# Shaping a minibinder against a YolD-like protein

The target is a YolD-like protein from Bacillales.

Target sequence: MRQLNLFELEFEQHQPKFQLMDTVKVILIDEQLDSETYHYRKFYEAHIINKAGEITNIHISPAGVTYEVDIYGAKYYLLEEELI

Starting minibinder: SPELEYLLRRFKEIDDQYFARELAKLPPEDASNPFIATQLARRIFRKAFKIFKALVARLQAGGGLTPEDVLTRLVEAMN

Folding the sequences together gives this model.
Amino acid sequence: MRQLNLFELEFEQHQPKFQLMDTVKVILIDEQLDSETYHYRKFYEAHIINKAGEITNIHISPAGVTYEVDIYGAKYYLLEEELI
Amino acid sequence: SPELEYLLRRFKEIDDQYFARELAKLPPEDASNPFIATQLARRIFRKAFKIFKALVARLQAGGGLTPEDVLTRLVEAMN
């Protein structure tokens, strides 16, 4: 039965740490905490590590929160643990 | 180490090929959506890297694997 709405599911899952328009800094996640994300950023997006950007969108799912961050005019999709 | 550097380069080639393959299966409107494409890329990388890391650990422990065995088994596991 598809009577459960997405609003109720999202309310019980996650509260985002950051909000739209927040300025955040990208950090390299601890390899021991999340080795796959650590290596993904180093392989493909090392140039954004330690750079600042602005949150332009927030994606919430049962798996967690993913932020769209604008860094020098390009958009990146980052986990909460990758931002300060 | 030259061996690990070689394996990491080949891993990236394999991961790129699998991402391109899976991206091509998406409807065009999804494949052109940067968020959807990124989530796919991260999902593929996570699976591939987990397998790769386990195989490299077996290679380094002297378990009878060659570097080419690591790459062959990675490709097989991703299929």

Every structure and outcome here reflects a computed prediction of the interface, not a laboratory measurement.

## The contacts of helices 1 and 3

The first trial makes two swaps in the binder, L8F and F35M. Leu8, in helix 1, rests against the target's Phe43, while Phe35, in helix 3, meets the target's His59, Thr66 and Tyr77. The variant is predicted to bind far worse, with no reliable placement on the target. Losing a flat ring at 35 or adding bulk at 8 could be responsible. The starting design remains the parent sequence, the best so far, and only swaps that improve on it carry forward.

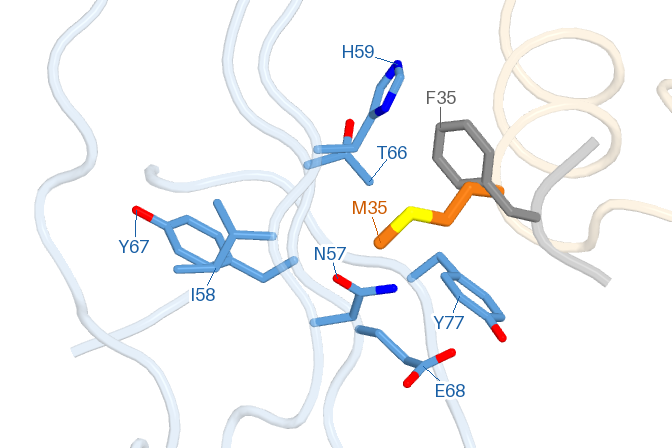
F35M, with the old side chain in gray, the new one in orange, and target residues including His59, Thr66 and Tyr77 in blue. Dashes in these pictures mark polar contacts in a single prediction; the text counts only contacts that most of the models share.

Trial 2 combines F35I, T38L and K53Y. Phe35 and Thr38 share the target's Tyr77, and Lys53 hydrogen-bonds to its Ser35. These swaps are predicted to weaken binding greatly. No dependable pose emerges, perhaps because contacts at both ends of helix 3 change together.

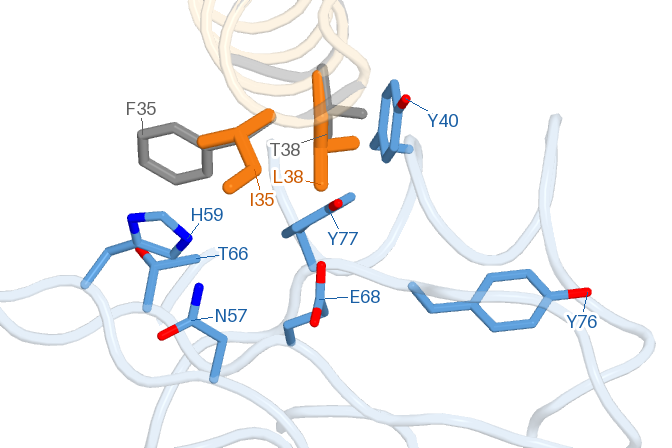
F35I and T38L, overlaid on the parent's pose, near target Tyr40, His59 and Tyr77.

Trial 3 tries A41P, R42M and F49N. Ala41 grazes target Tyr40, Arg42 lies against that ring near the like-charged target Arg41, and Phe49 covers target Glu36 and His39. The set is expected to hurt badly, leaving the binder's position uncertain. Proline within a helix breaks backbone hydrogen bonding, which could outweigh any relief of charge repulsion.

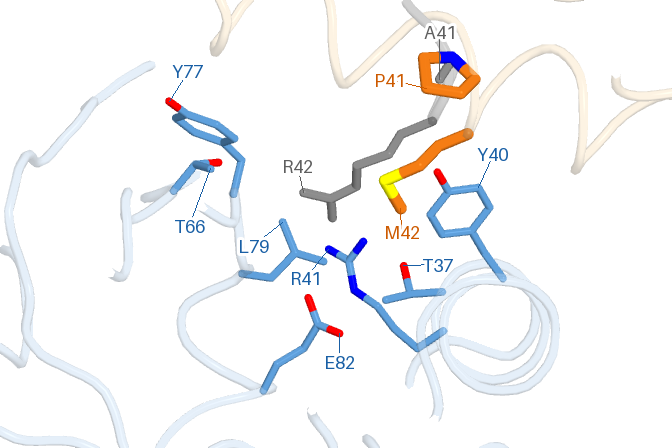
R42M and A41P beside target Thr37, Tyr40 and Arg41.

Trial 4 pairs R42S with K53Y, changing the side chains that meet target Tyr40 and Ser35, respectively. The pair is predicted to destabilize the complex severely, and no clear arrangement remains. Serine may be too short to cover Tyr40, and tyrosine may fit poorly where a flexible lysine reached Ser35.

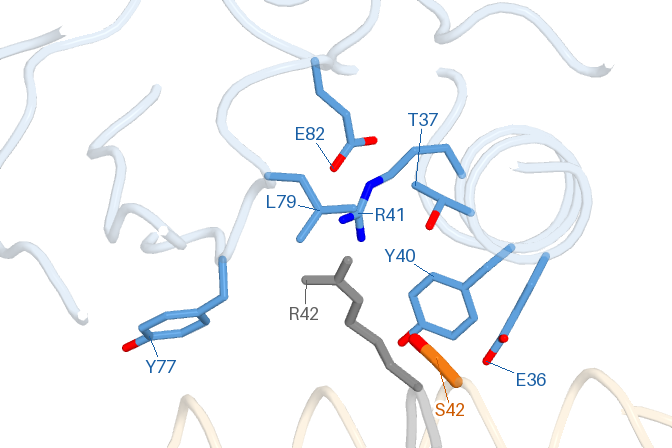
R42S near target Thr37, Tyr40 and Arg41.

Trial 5 brings K12W, A41V and R46K. Lys12 leans on target Tyr44, Ala41 skims target Tyr40, and Arg46 lies against target Glu36. Predicted binding is much worse, with no trustworthy pose. Position 46 keeps its charge, but tryptophan is bulky and valine suits a helix less well than alanine, so several causes are plausible.

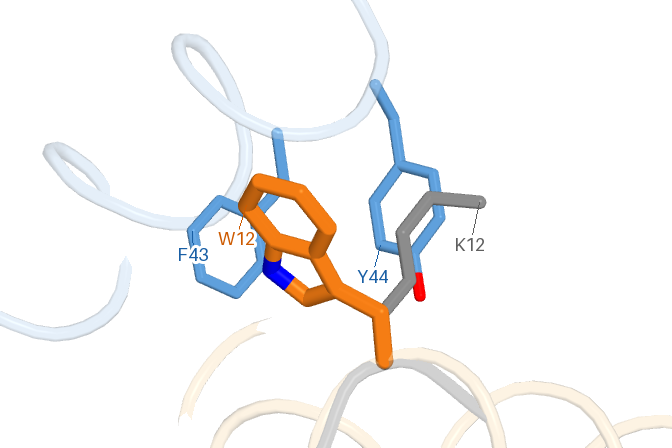
K12W, overlaid on the parent's pose, beside target Phe43 and Tyr44.

Trial 6 puts K12W with P34Y and Q39H. Besides the Lys12 contact with target Tyr44, this alters Pro34, which sits against target Tyr77, and Gln39, which brushes target Thr66. The swaps are predicted to weaken binding sharply, and the interface is unresolved. Tryptophan at 12 is now suspect, though it has not been tested alone.

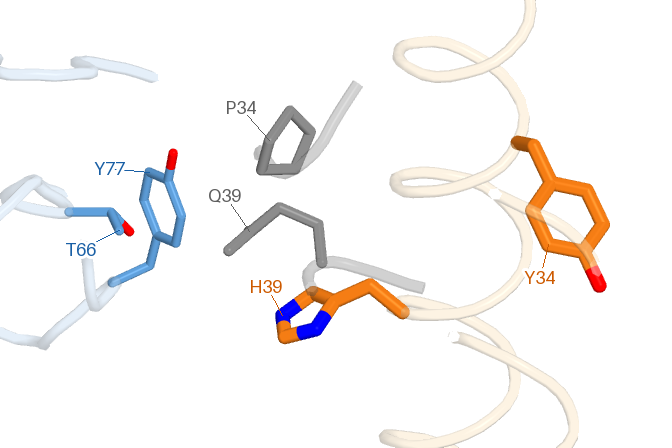
Q39H and P34Y, overlaid on the parent's pose, near target Thr66 and Tyr77.

Trial 7 makes D15Y, Q39T and F49N. Asp15 hydrogen-bonds to target Tyr44, Gln39 just reaches target Thr66, and Phe49 contacts target Glu36 and His39. This variant is predicted to bind far worse and cannot be placed with confidence. A small, polar asparagine may cover His39 poorly, although the other swaps could contribute.

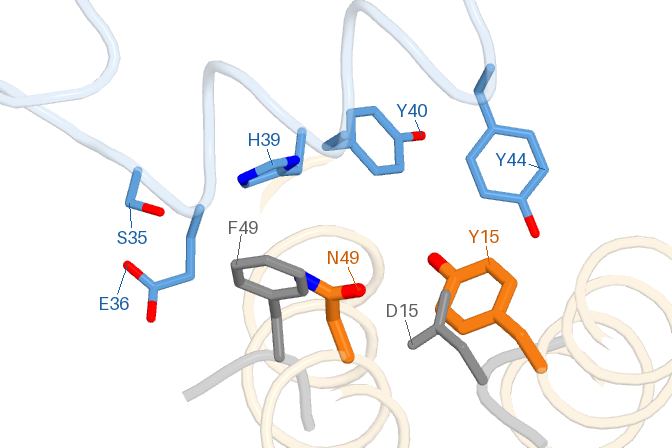
F49N and D15Y with target Glu36, His39 and Tyr44.

Trial 8 introduces P34K, F45I and R46K. Pro34 touches target Tyr77 and Arg46 touches target Glu36, while Phe45 nestles among the target's Glu36, His39, Tyr40, Phe43 and Tyr44. The changes are expected to hurt greatly, with no settled pose. Isoleucine probably cannot fill that largely aromatic hollow as a phenyl ring does.

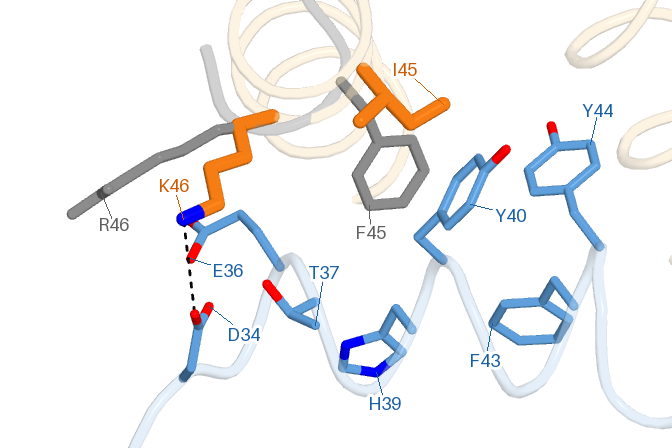
F45I and R46K among target Glu36, His39, Tyr40, Phe43 and Tyr44.

## Along the target helix, from Ser35 to Tyr44

Trial 9 combines D30V, A41K and K53R. Asp30, in helix 2, has no lasting target contact, Ala41 grazes target Tyr40, and Lys53 hydrogen-bonds to target Ser35. The set is predicted to strengthen binding, and all three swaps enter the parent sequence.

Lys41 now lies against target Tyr44, and Arg53 hydrogen-bonds to target His39 as well as Ser35. Elsewhere, Lys12 gains contact with target Phe43, while Asp16 loses its hydrogen bond to target Tyr44 and Phe45 parts from target Glu36. Longer reach at 41 and arginine's extra hydrogen-bond donors likely help, but no swap can claim the gain alone.

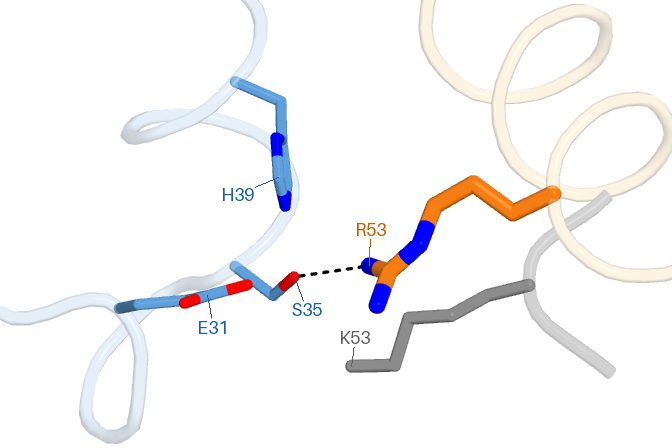
K53R beside target Glu31, Ser35 and His39.

Trial 10 applies F45H, F49M and A54R to this new parent. Phe45 occupies the aromatic hollow, Phe49 rests on target His39, and Ala54 makes no steady contact. The variant is predicted to bind much worse, and its placement is unreliable. A more polar ring at 45 may suit the hollow poorly, though the three effects cannot be separated.

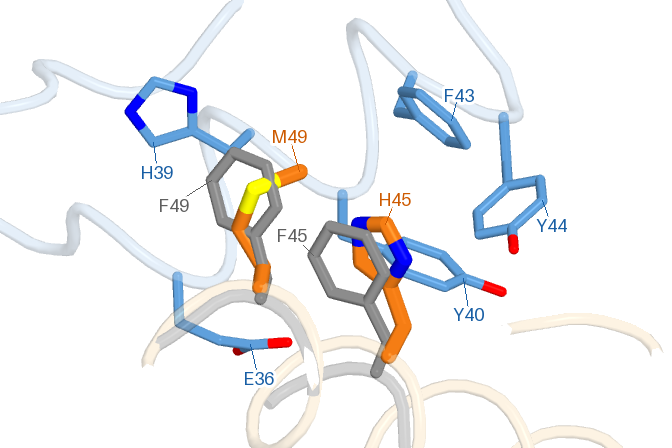
F45H and F49M, overlaid on the parent's pose, with target His39, Tyr40, Phe43 and Tyr44.

Trial 11 makes K41A, F49M and R53K. Lys41 meets target Tyr44, Phe49 meets target His39, and Arg53 bonds to target Ser35 and His39. The swaps are predicted to destabilize the complex greatly, leaving no credible pose. Two of them restore starting residues, which suggests that Lys41, Arg53 or both matter. The methionine's own effect cannot be read here.

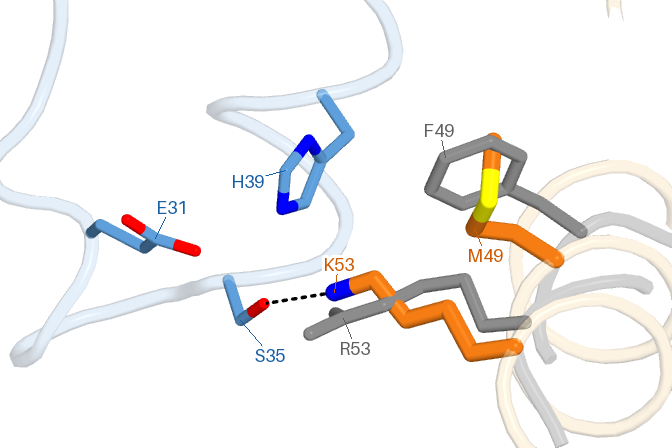
R53K and F49M near target Glu31, Ser35 and His39.

Trial 12 pairs T38Q with F49L, where Thr38 touches target Tyr77 and Phe49 touches target His39. The pair is predicted to weaken binding. Both contacts survive, and Gln38 also lies against target Tyr40 and hydrogen-bonds to it. Asp16 regains its bond to target Tyr44, Lys41 reaches target Tyr40, and Arg42 meets target Thr37. The contacts do not explain the decline, a reminder that a busier interface need not be a better one.

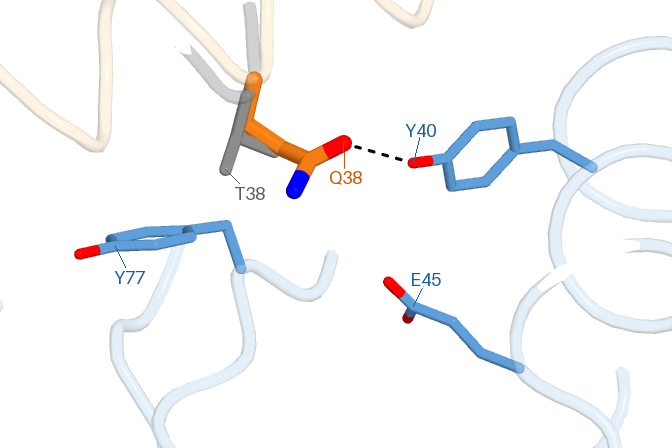
T38Q with target Tyr40, Glu45 and Tyr77.

## Around the target's Tyr77 and Phe43

Trial 13 tries L8Q, P34V and F35Y. Leu8 contacts target Phe43, Pro34 contacts target Tyr77, and Phe35 spans His59, Thr66 and Tyr77 on the target's strands. The result is predicted to bind worse. Gln8 and Val34 keep their predecessors' partners, but the binder's Tyr35 misses target Thr66. Lys12 also loses target Phe43, while Lys41 gains target Tyr40. Added polarity at 8 or 35 may be unwelcome against these ring-rich surfaces.

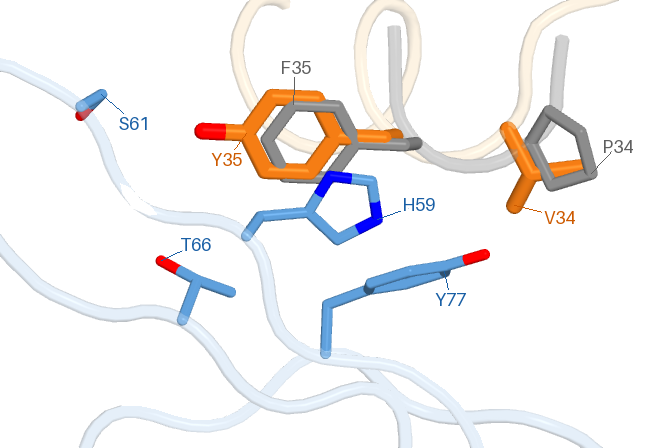
F35Y and P34V beside target His59, Thr66 and Tyr77.

Trial 14 brings P34Y, F35N and F49D. Pro34 and Phe35 cover the target's strand patch around Tyr77, and Phe49 covers its His39. The set is expected to hurt severely, with no dependable arrangement. It removes two hydrophobic rings from their sites, and the binder's Asp49 could repel the nearby target Glu36.

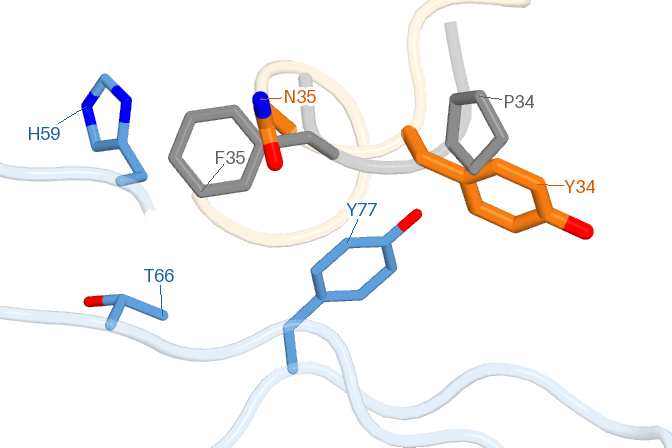
F35N and P34Y near target His59, Thr66 and Tyr77.

Trial 15 changes helix 1 with F11E and D16W. Phe11 sits against target Phe43, and Asp16 only brushes target Tyr44. These swaps are predicted to weaken binding greatly, and the pose becomes uncertain. Glutamate likely makes a poor partner for the nonpolar Phe43, while tryptophan may crowd Tyr44.

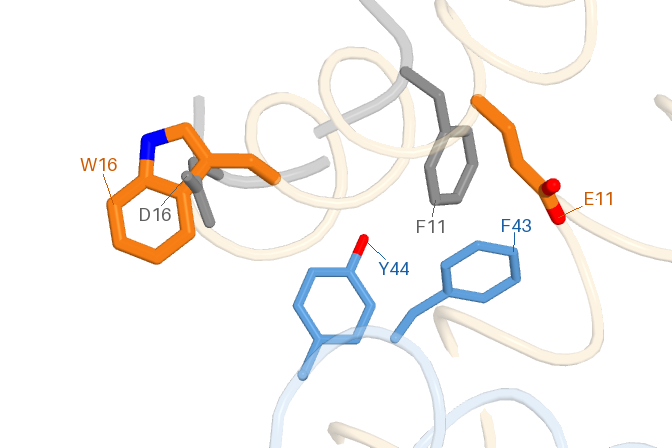
F11E and D16W beside target Phe43 and Tyr44.

Trial 16 combines P34H, F35L and F45K. Pro34 and Phe35 lie on the target's strand patch, and Phe45 sits among its His39, Tyr40, Phe43 and Tyr44. The variant is predicted to bind far worse and has no well-defined placement. Burying a lysine's charge among those rings is probably costly, and the strand contacts may suffer too.

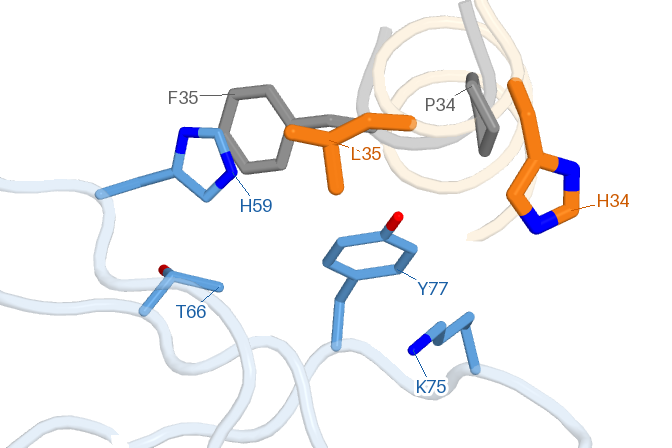
F35L and P34H, overlaid on the parent's pose, with target His59, Thr66 and Tyr77.

## The rim of the interface and its surroundings

Trial 17 makes D15F, F49M and T72S. Asp15 hydrogen-bonds to target Tyr44, Phe49 rests on target His39, and Thr72, in helix 4, has no regular target partner. The set is predicted to stabilize the complex, and the variant becomes the parent sequence.

Met49 touches both Glu36 and His39 of the target, perhaps because a flexible hydrophobic chain follows that surface well. Phe15 only grazes target Tyr44, but Asp16 now lies against that residue and hydrogen-bonds to it, and Leu8 reaches target His39. The credit cannot be divided. Still, F49M also appeared in trials 10 and 11, so those losses probably owed more to its companions.

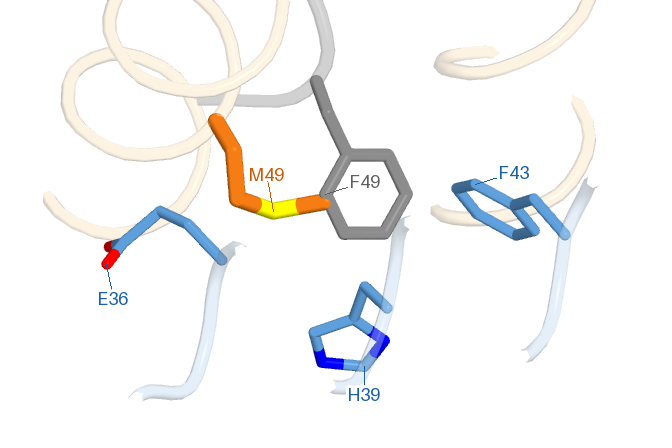
F49M with target Glu36, His39 and Phe43.

Trial 18 pairs Q17R with L23K in helix 1, where neither Gln17 nor Leu23 consistently touches the target. The variant is predicted to bind better, and both swaps join the parent sequence. Neither new side chain makes a steady contact, so contacts do not explain the gain. An effect on the helix, or long-range attraction to an acidic target, is possible.

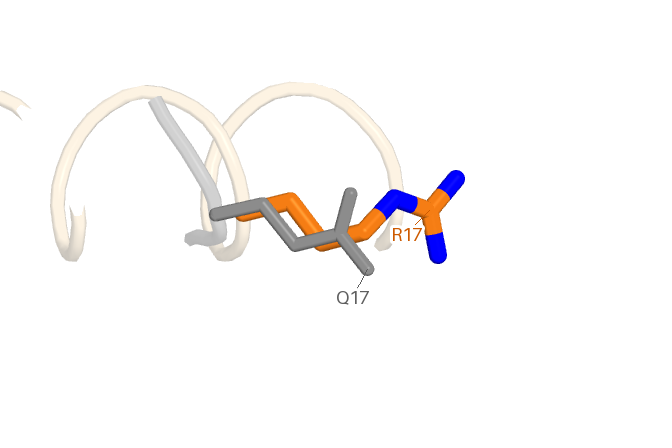
Q17R, with no target residue close enough to be drawn.

Trial 19 tries P34L, F35S and Q39T. Pro34 meets target Tyr77, Phe35 spans target His59, Thr66 and Tyr77, and Gln39 lightly touches the latter two. The swaps are predicted to weaken binding greatly and are not kept. The binder's Leu34 and Thr39 make no lasting contact, and its Ser35 only skims target Tyr77. This end of helix 3 largely lets go, probably in part because serine cannot replace a broad ring.

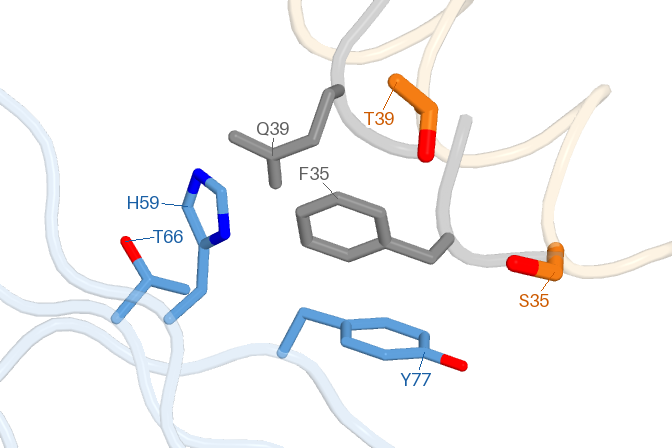
F35S and Q39T near target His59, Thr66 and Tyr77.

## What this target wants from a binder

The best design is the one from trial 18. It carries D15F, Q17R, L23K, D30V, A41K, F49M, K53R and T72S, has a confidently modelled interface, and is predicted to bind far better than the start.

Final sequence: SPELEYLLRRFKEIFDRYFAREKAKLPPEVASNPFIATQLKRRIFRKAMKIFRALVARLQAGGGLTPEDVLSRLVEAMN

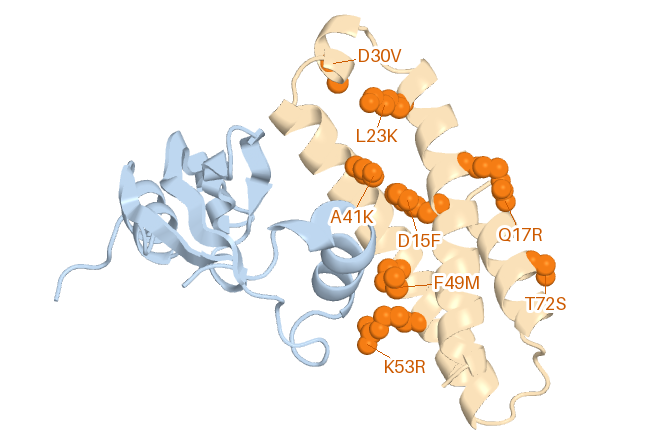
The final complex, with the target in pale blue, the binder in pale orange, and side chains that differ from the start as orange spheres.

The predictions favor hydrophobic cover for the target's exposed rings. The binder's Phe45 fills the hollow formed by target His39, Tyr40, Phe43 and Tyr44, while its Leu8 and Phe11 flank target Phe43. On the target's strands, binder Phe35 spans His59, Thr66 and Tyr77, supported by binder Pro34 and Thr38. At position 49, methionine or phenylalanine suits target His39.

Around this core, the predictions favor long, positively charged side chains that can lie along rings or donate hydrogen bonds. In the final model, binder Lys12, Lys41 and Arg42 line the target's aromatic cluster, and binder Arg42 and Arg46 hydrogen-bond to target Thr37. Target Glu36 is met by binder Arg46, Lys50 and Arg53, the last forming a salt bridge with it and a hydrogen bond to target Ser35. The binder's Asp16 gives target Tyr44 a hydrogen-bond partner.

Because the swaps came in groups, the warnings about single positions are inferences. The predictions disfavor designs that replace the binder's Phe11, Phe35 or Phe45, shorten its Arg42, or put a small polar residue at 49, tryptophan at 12, tyrosine at 53 or proline at 41.